The target is a YCII-related domain-containing protein from the Rhizobium/Agrobacterium group.

Target sequence: MIVARYAVSDPGKAAERSRLIEEHKAYLHGAAIRILLSGPSAPPAEGKGSTAIVMAQVETLAEFEAFSAGDPFVRSGVYASVDIFEWRPSLGLLLESL

Starting nanobody, numbered sequentially along the chain: QVQLQESGGGLVQPGGSLRLSCAASGFTGRTVADSWVRQAPGEGREWVSTIVWATGTIYYADSVEGRFTIARDNVKNTLYLLMDSLKSDDTAVYYCARWVAGPGGRYFNYWGQGTQVTVSS

Every structure and effect described here is computed rather than measured, and rests on a prediction of the interface.

## Variant 1: T50->F

Binder T50, in CDR2, only grazes target A69 and R75. Relative to the running best, here the starting design, T50->F is predicted to bind far worse. The ring settles against target A69 and G70, while binder Y59 loses its contacts with target A66 and G70. This position may prefer a small, polar side chain.

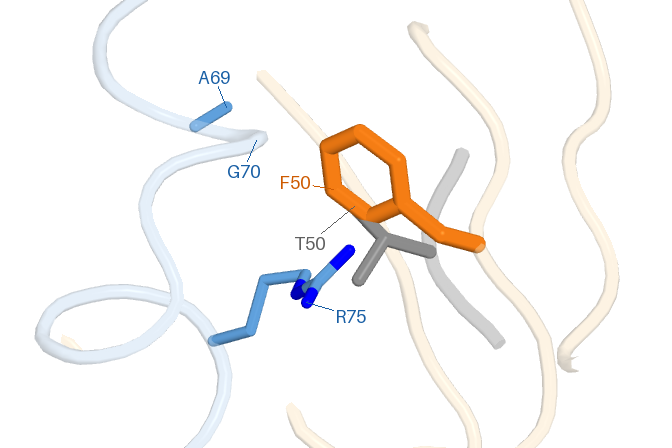
T50->F, with the old side chain gray, the new one orange, and target A69, G70 and R75 blue. These views use one predicted model apiece and draw its polar contacts as dashes; the text counts only contacts that most of the models share.

## Variant 2: W99->M

Binder W99, in CDR3, lies against target V74, Y79, S81 and V82 and hydrogen-bonds to the V74 backbone. Taken on its own, W99->M appears to disfavor binding in the model. Methionine keeps only the packing against V74, probably because it lacks both the breadth of the indole ring and its NH donor.

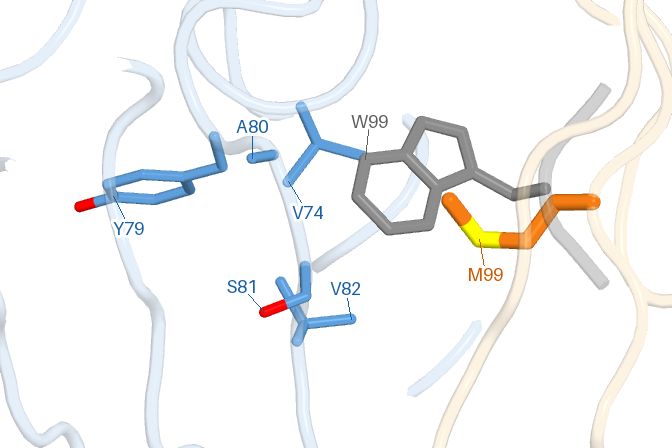
W99->M beside target V74, Y79, S81 and V82.

## Variant 3: R30->K/W99->R

Binder R30, in CDR1, forms a salt bridge with target E65, while W99 covers the patch around target V74. R30->K/W99->R is predicted to be strongly unfavorable for binding. No reliable pose emerges. Burying a charge in that largely nonpolar patch is a plausible cause, but the two edits cannot be separated.

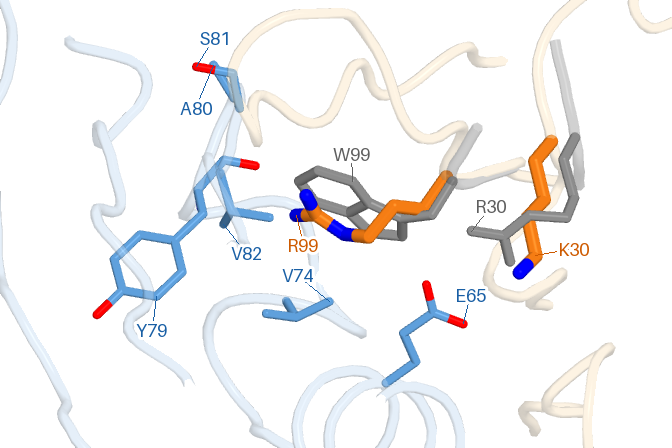
R30->K/W99->R laid onto the earlier design's pose, near target E65, V74, Y79 and V82.

## Variant 4: Y107->K

Binder Y107, in CDR3, rests on target E65, V82 and I84, hydrogen-bonds to E65, and pairs backbones with V82. Relative to the running best, Y107->K is expected to bind far worse. The nanobody can no longer be placed with confidence. Lysine could in principle pair with E65, so the ring probably supplies something that charge cannot replace.

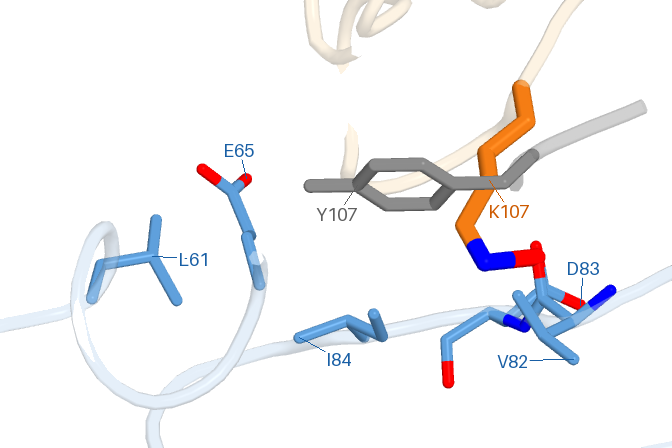
Y107->K beside target E65, V82 and I84.

## Variant 5: W99->K

This edit removes the binder's indole from target V74, Y79, S81 and V82 while leaving binder R30 intact. Taken on its own, W99->K appears to disfavor predicted binding strongly. Again there is no dependable pose. One substitution is enough here, likely because it trades a broad ring for a charge that is costly to bury.

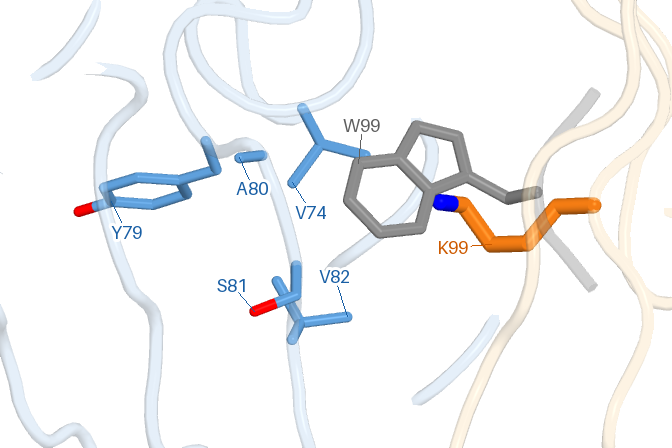
W99->K beside target V74, Y79, S81 and V82.

## Variant 6: A33->S

Binder A33, in CDR1, brushes target A69. A33->S is predicted to be favorable for binding, and is carried forward into the running best. Serine makes the same faint contact, so the contacts do not explain the gain.

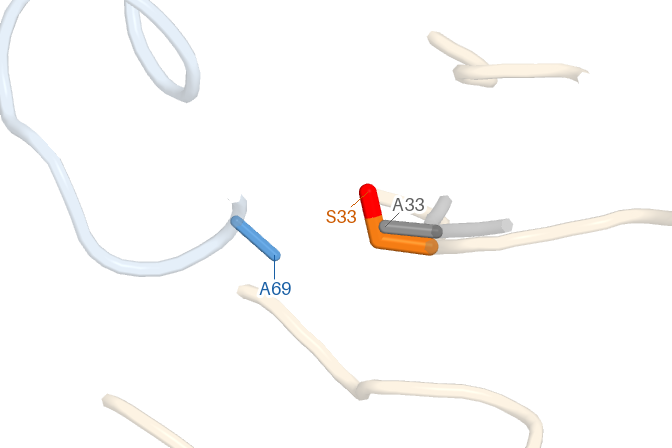
A33->S beside target A69.

## Variant 7: T50->L/R106->N

Binder T50 sits at the edge of target A69 and R75, and binder R106, in CDR3, lies against target D83 in a salt bridge. Relative to the running best, T50->L/R106->N is predicted to bind worse. Leucine meets A69, and asparagine hydrogen-bonds to D83. Binder F108 and W111 gain contacts, but binder Y59 loses its hold, as it does with T50->F. Either edit could be responsible.

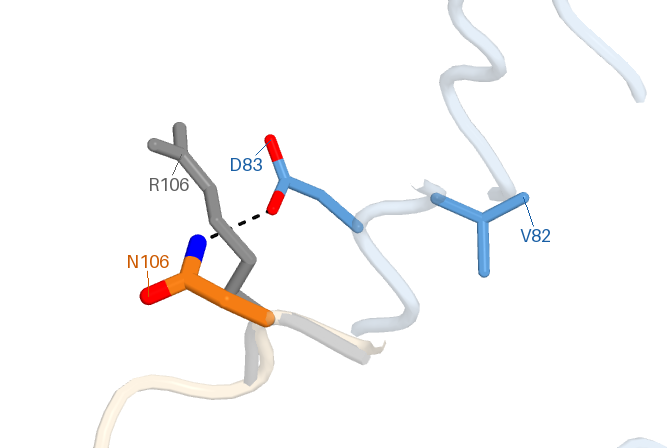
R106->N beside target V82 and D83.

## Variant 8: N109->Y

Binder N109, in CDR3, lightly touches target V74, G77, Y79 and A80. Taken on its own, N109->Y appears to disfavor binding strongly in the model. Tyrosine leans on G77 and hydrogen-bonds to the target R75 backbone, while binder W111 loses contact with target S76. The larger side chain may disturb the neighboring fit, at a cost its new contacts cannot repay.

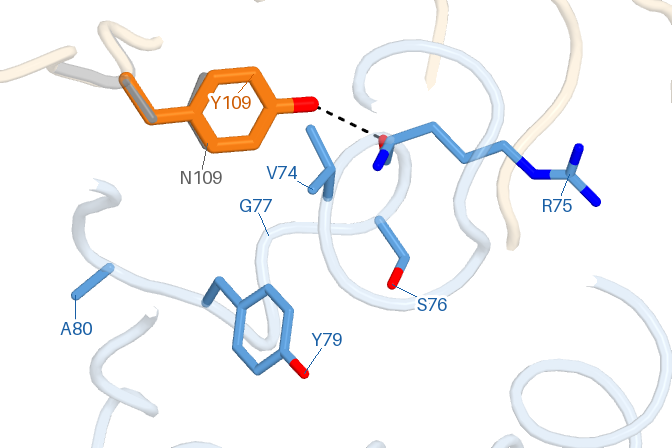
N109->Y beside target R75, S76 and G77.

## Variant 9: V52->I

Binder V52, in CDR2, rests against target A66. V52->I is predicted to be roughly neutral for binding, so the running best keeps valine. Isoleucine contacts target A69 instead. Binder W47, T50 and Y59 gain packing around target R75 and S76, but Y59 loses its hydrogen bond, and these changes may cancel.

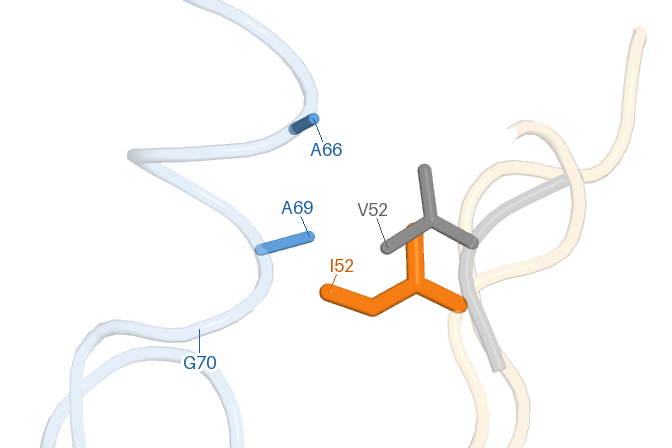
V52->I beside target A66, A69 and G70.

## Variant 10: T50->V

This edit swaps a hydroxyl for a methyl at binder T50, which skims target A69 and R75. Relative to the running best, T50->V is expected to bind far worse. The contacts are unchanged and offer no explanation. Because valine is nearly the same size as threonine, the hydroxyl itself may matter, perhaps by supporting the nanobody's local structure.

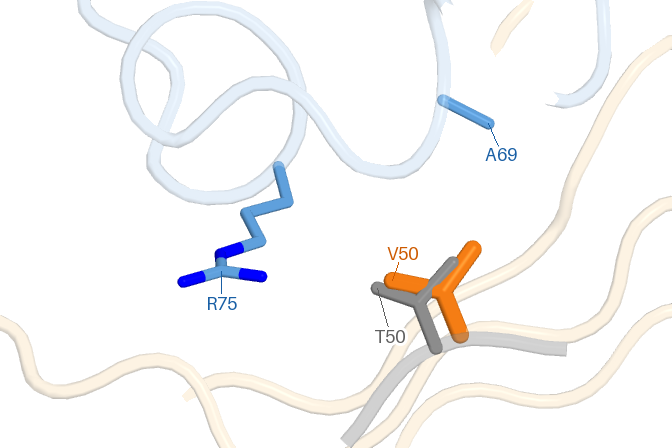
T50->V beside target A69 and R75.

## Variant 11: Y59->R

Binder Y59, in CDR2, hydrogen-bonds to the target A66 backbone and covers target G70. Taken on its own, Y59->R appears to be about binding-neutral in the model, and is not kept. Arginine finds no lasting contact with the target, which suggests that the tyrosine's contacts are dispensable. Their loss alone is therefore unlikely to explain variants 1 and 7.

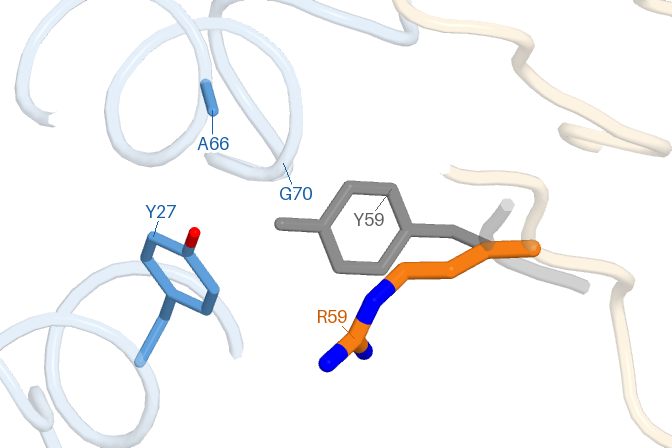
Y59->R beside target Y27, A66 and G70.

## Variant 12: R106->D/Y107->W

Binder R106 pairs with target D83, and binder Y107 spans target E65, V82 and I84. R106->D/Y107->W is predicted to be strongly unfavorable for binding. Aspartate puts a negative charge beside D83, and tryptophan reaches target S68 and A69 but lacks the hydrogen bond to E65. The pose shifts, and binder V32, V52 and Y59 lose contacts. Repulsion, added bulk or both could be to blame.

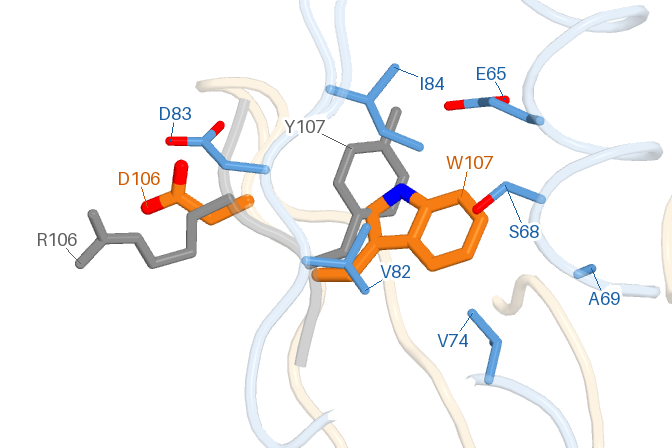
R106->D/Y107->W beside target E65, V82, D83 and I84.

## Variant 13: G105->M

Binder G105, in CDR3, shares a backbone hydrogen bond with target I84. Relative to the running best, G105->M is predicted to bind about the same, and glycine stays. Methionine preserves the bond, probably because it involves only main-chain atoms.

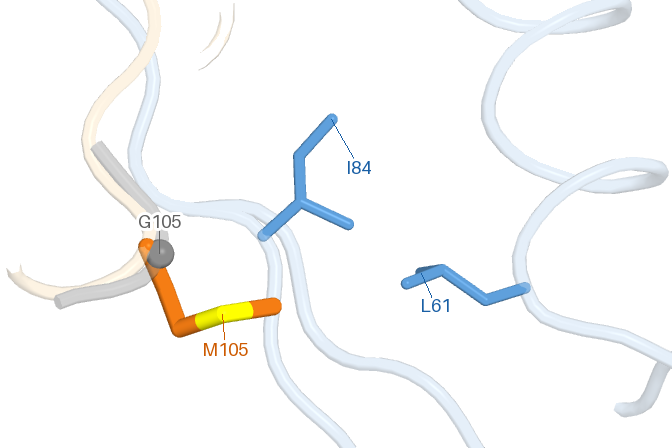
G105->M beside target L61 and I84.

## Variant 14: S33->V/Y59->H

Binder S33 grazes target A69, while binder Y59 engages target A66 and G70. Taken as a pair, S33->V/Y59->H appears to disfavor predicted binding strongly. Valine presses on A69, and histidine only brushes target R75. Binder F108 and N109 gain contacts, but V52 leaves target A66 and W99 leaves target Y79. Since position 59 tolerates arginine, valine is a reasonable suspect, though neither edit is tested alone.

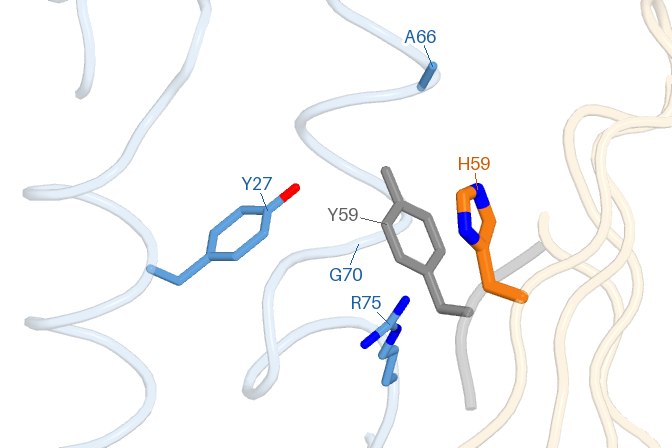
Y59->H beside target A66, G70 and R75.

## Variant 15: W99->L

In the running best, binder W99 covers target V74 and the stretch from Y79 to V82. W99->L is predicted to be strongly unfavorable for binding. Leucine reaches only target A69 and V74 and loses the hydrogen bond. New contacts from binder R106, F108 and N109 do not compensate, suggesting that hydrophobicity alone is insufficient here.

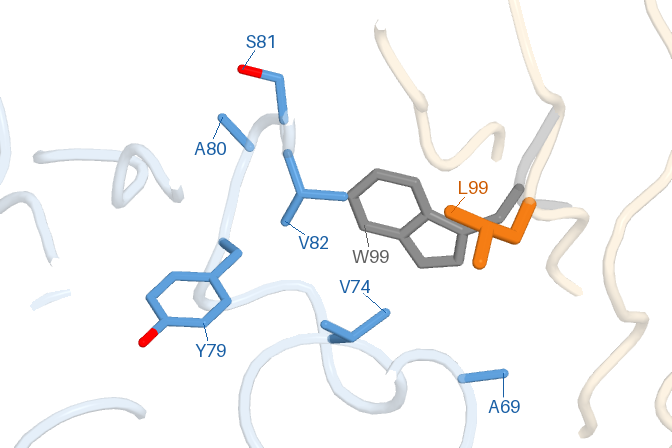
W99->L beside target A69, V74, Y79 and V82.

## Variant 16: T50->P/T55->D

Both binder threonines lie in CDR2 and make marginal contacts, T50 with target A69 and R75, and T55 with target A66. Relative to the running best, T50->P/T55->D is expected to bind far worse. No convincing pose remains. Proline removes the hydroxyl and may distort the backbone, although the new charge could also contribute.

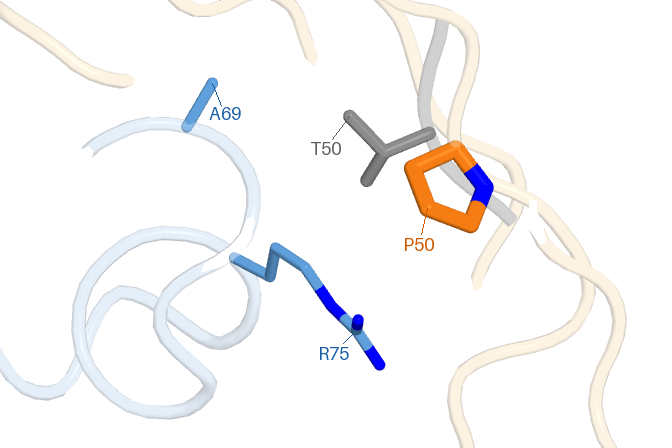
T50->P beside target A69 and R75.

## Variant 17: V52->I/G102->L

Binder V52 contacts target A66, while binder G102, in CDR3, has no consistent target partner. Taken together, V52->I/G102->L appears to favor binding in the model, and both edits join the running best. Isoleucine moves to target A69, and leucine finds no stable contact. Binder S35 gains a hydrogen bond to the target R75 backbone, and framework R45 and W47 gain packing against target E16 and S76, respectively. The binder's Y59 hydrogen bond and R106 salt bridge are lost.

Because V52->I alone is neutral, the gain seems to need G102->L, either by itself or together with isoleucine. Leucine may act indirectly by restricting the shape of CDR3.

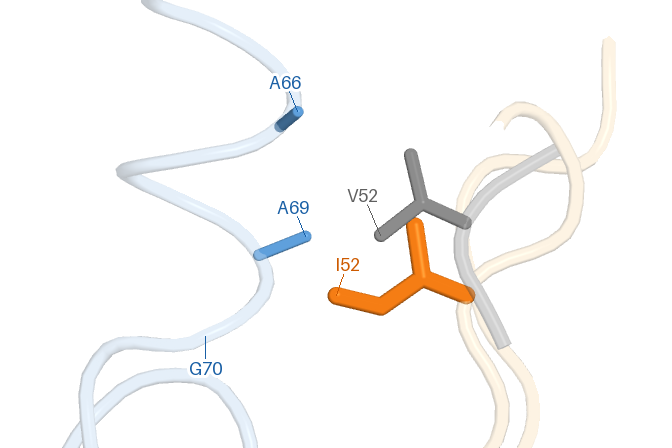
V52->I beside target A66, A69 and G70.

## The final design

The overall best carries A33->S/V52->I/G102->L. It is predicted to bind far better than the start, with a confidently modelled interface.

Final sequence: QVQLQESGGGLVQPGGSLRLSCAASGFTGRTVSDSWVRQAPGEGREWVSTIIWATGTIYYADSVEGRFTIARDNVKNTLYLLMDSLKSDDTAVYYCARWVALPGGRYFNYWGQGTQVTVSS

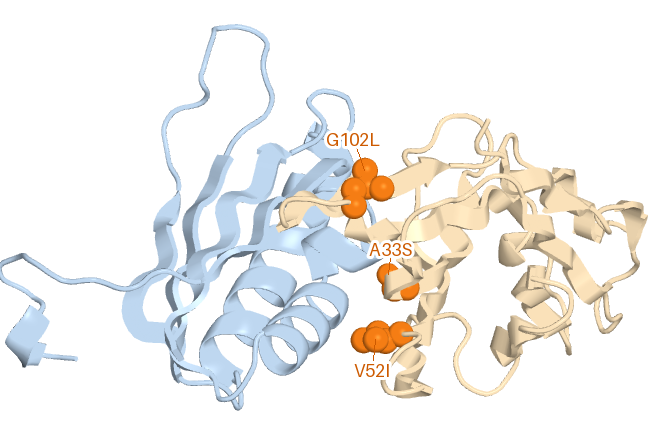
The final complex, with the target pale blue, the binder pale orange, and the side chains changed by A33->S/V52->I/G102->L as orange spheres.

## What this target wants

The predictions favor an interface carried by two aromatic residues in the binder's CDR3. Tryptophan at 99 covers target V74 and Y79 through V82, and tyrosine at 107 spans target E65, V82 and I84, each combining broad packing with a hydrogen bond. Binder G105, Y107 and N109 pair backbones with the target strand at I84, V82 and A80. Binder R30 keeps its salt bridge to target E65, though its value is never tested alone.

Facing the target helix around A69, the predictions favor small hydroxyl-bearing side chains, serine at binder 33 and threonine at 50. Isoleucine at binder 52 is favored in combination with leucine at 102. There is some freedom elsewhere on the binder, with arginine tolerated at 59 and methionine at 105.

The predictions argue against aliphatic or positively charged residues at binder 99, lysine at 107, nonpolar replacements at 50 and tyrosine at 109. A negative charge beside target D83 is also suspect, although that evidence comes from a paired edit.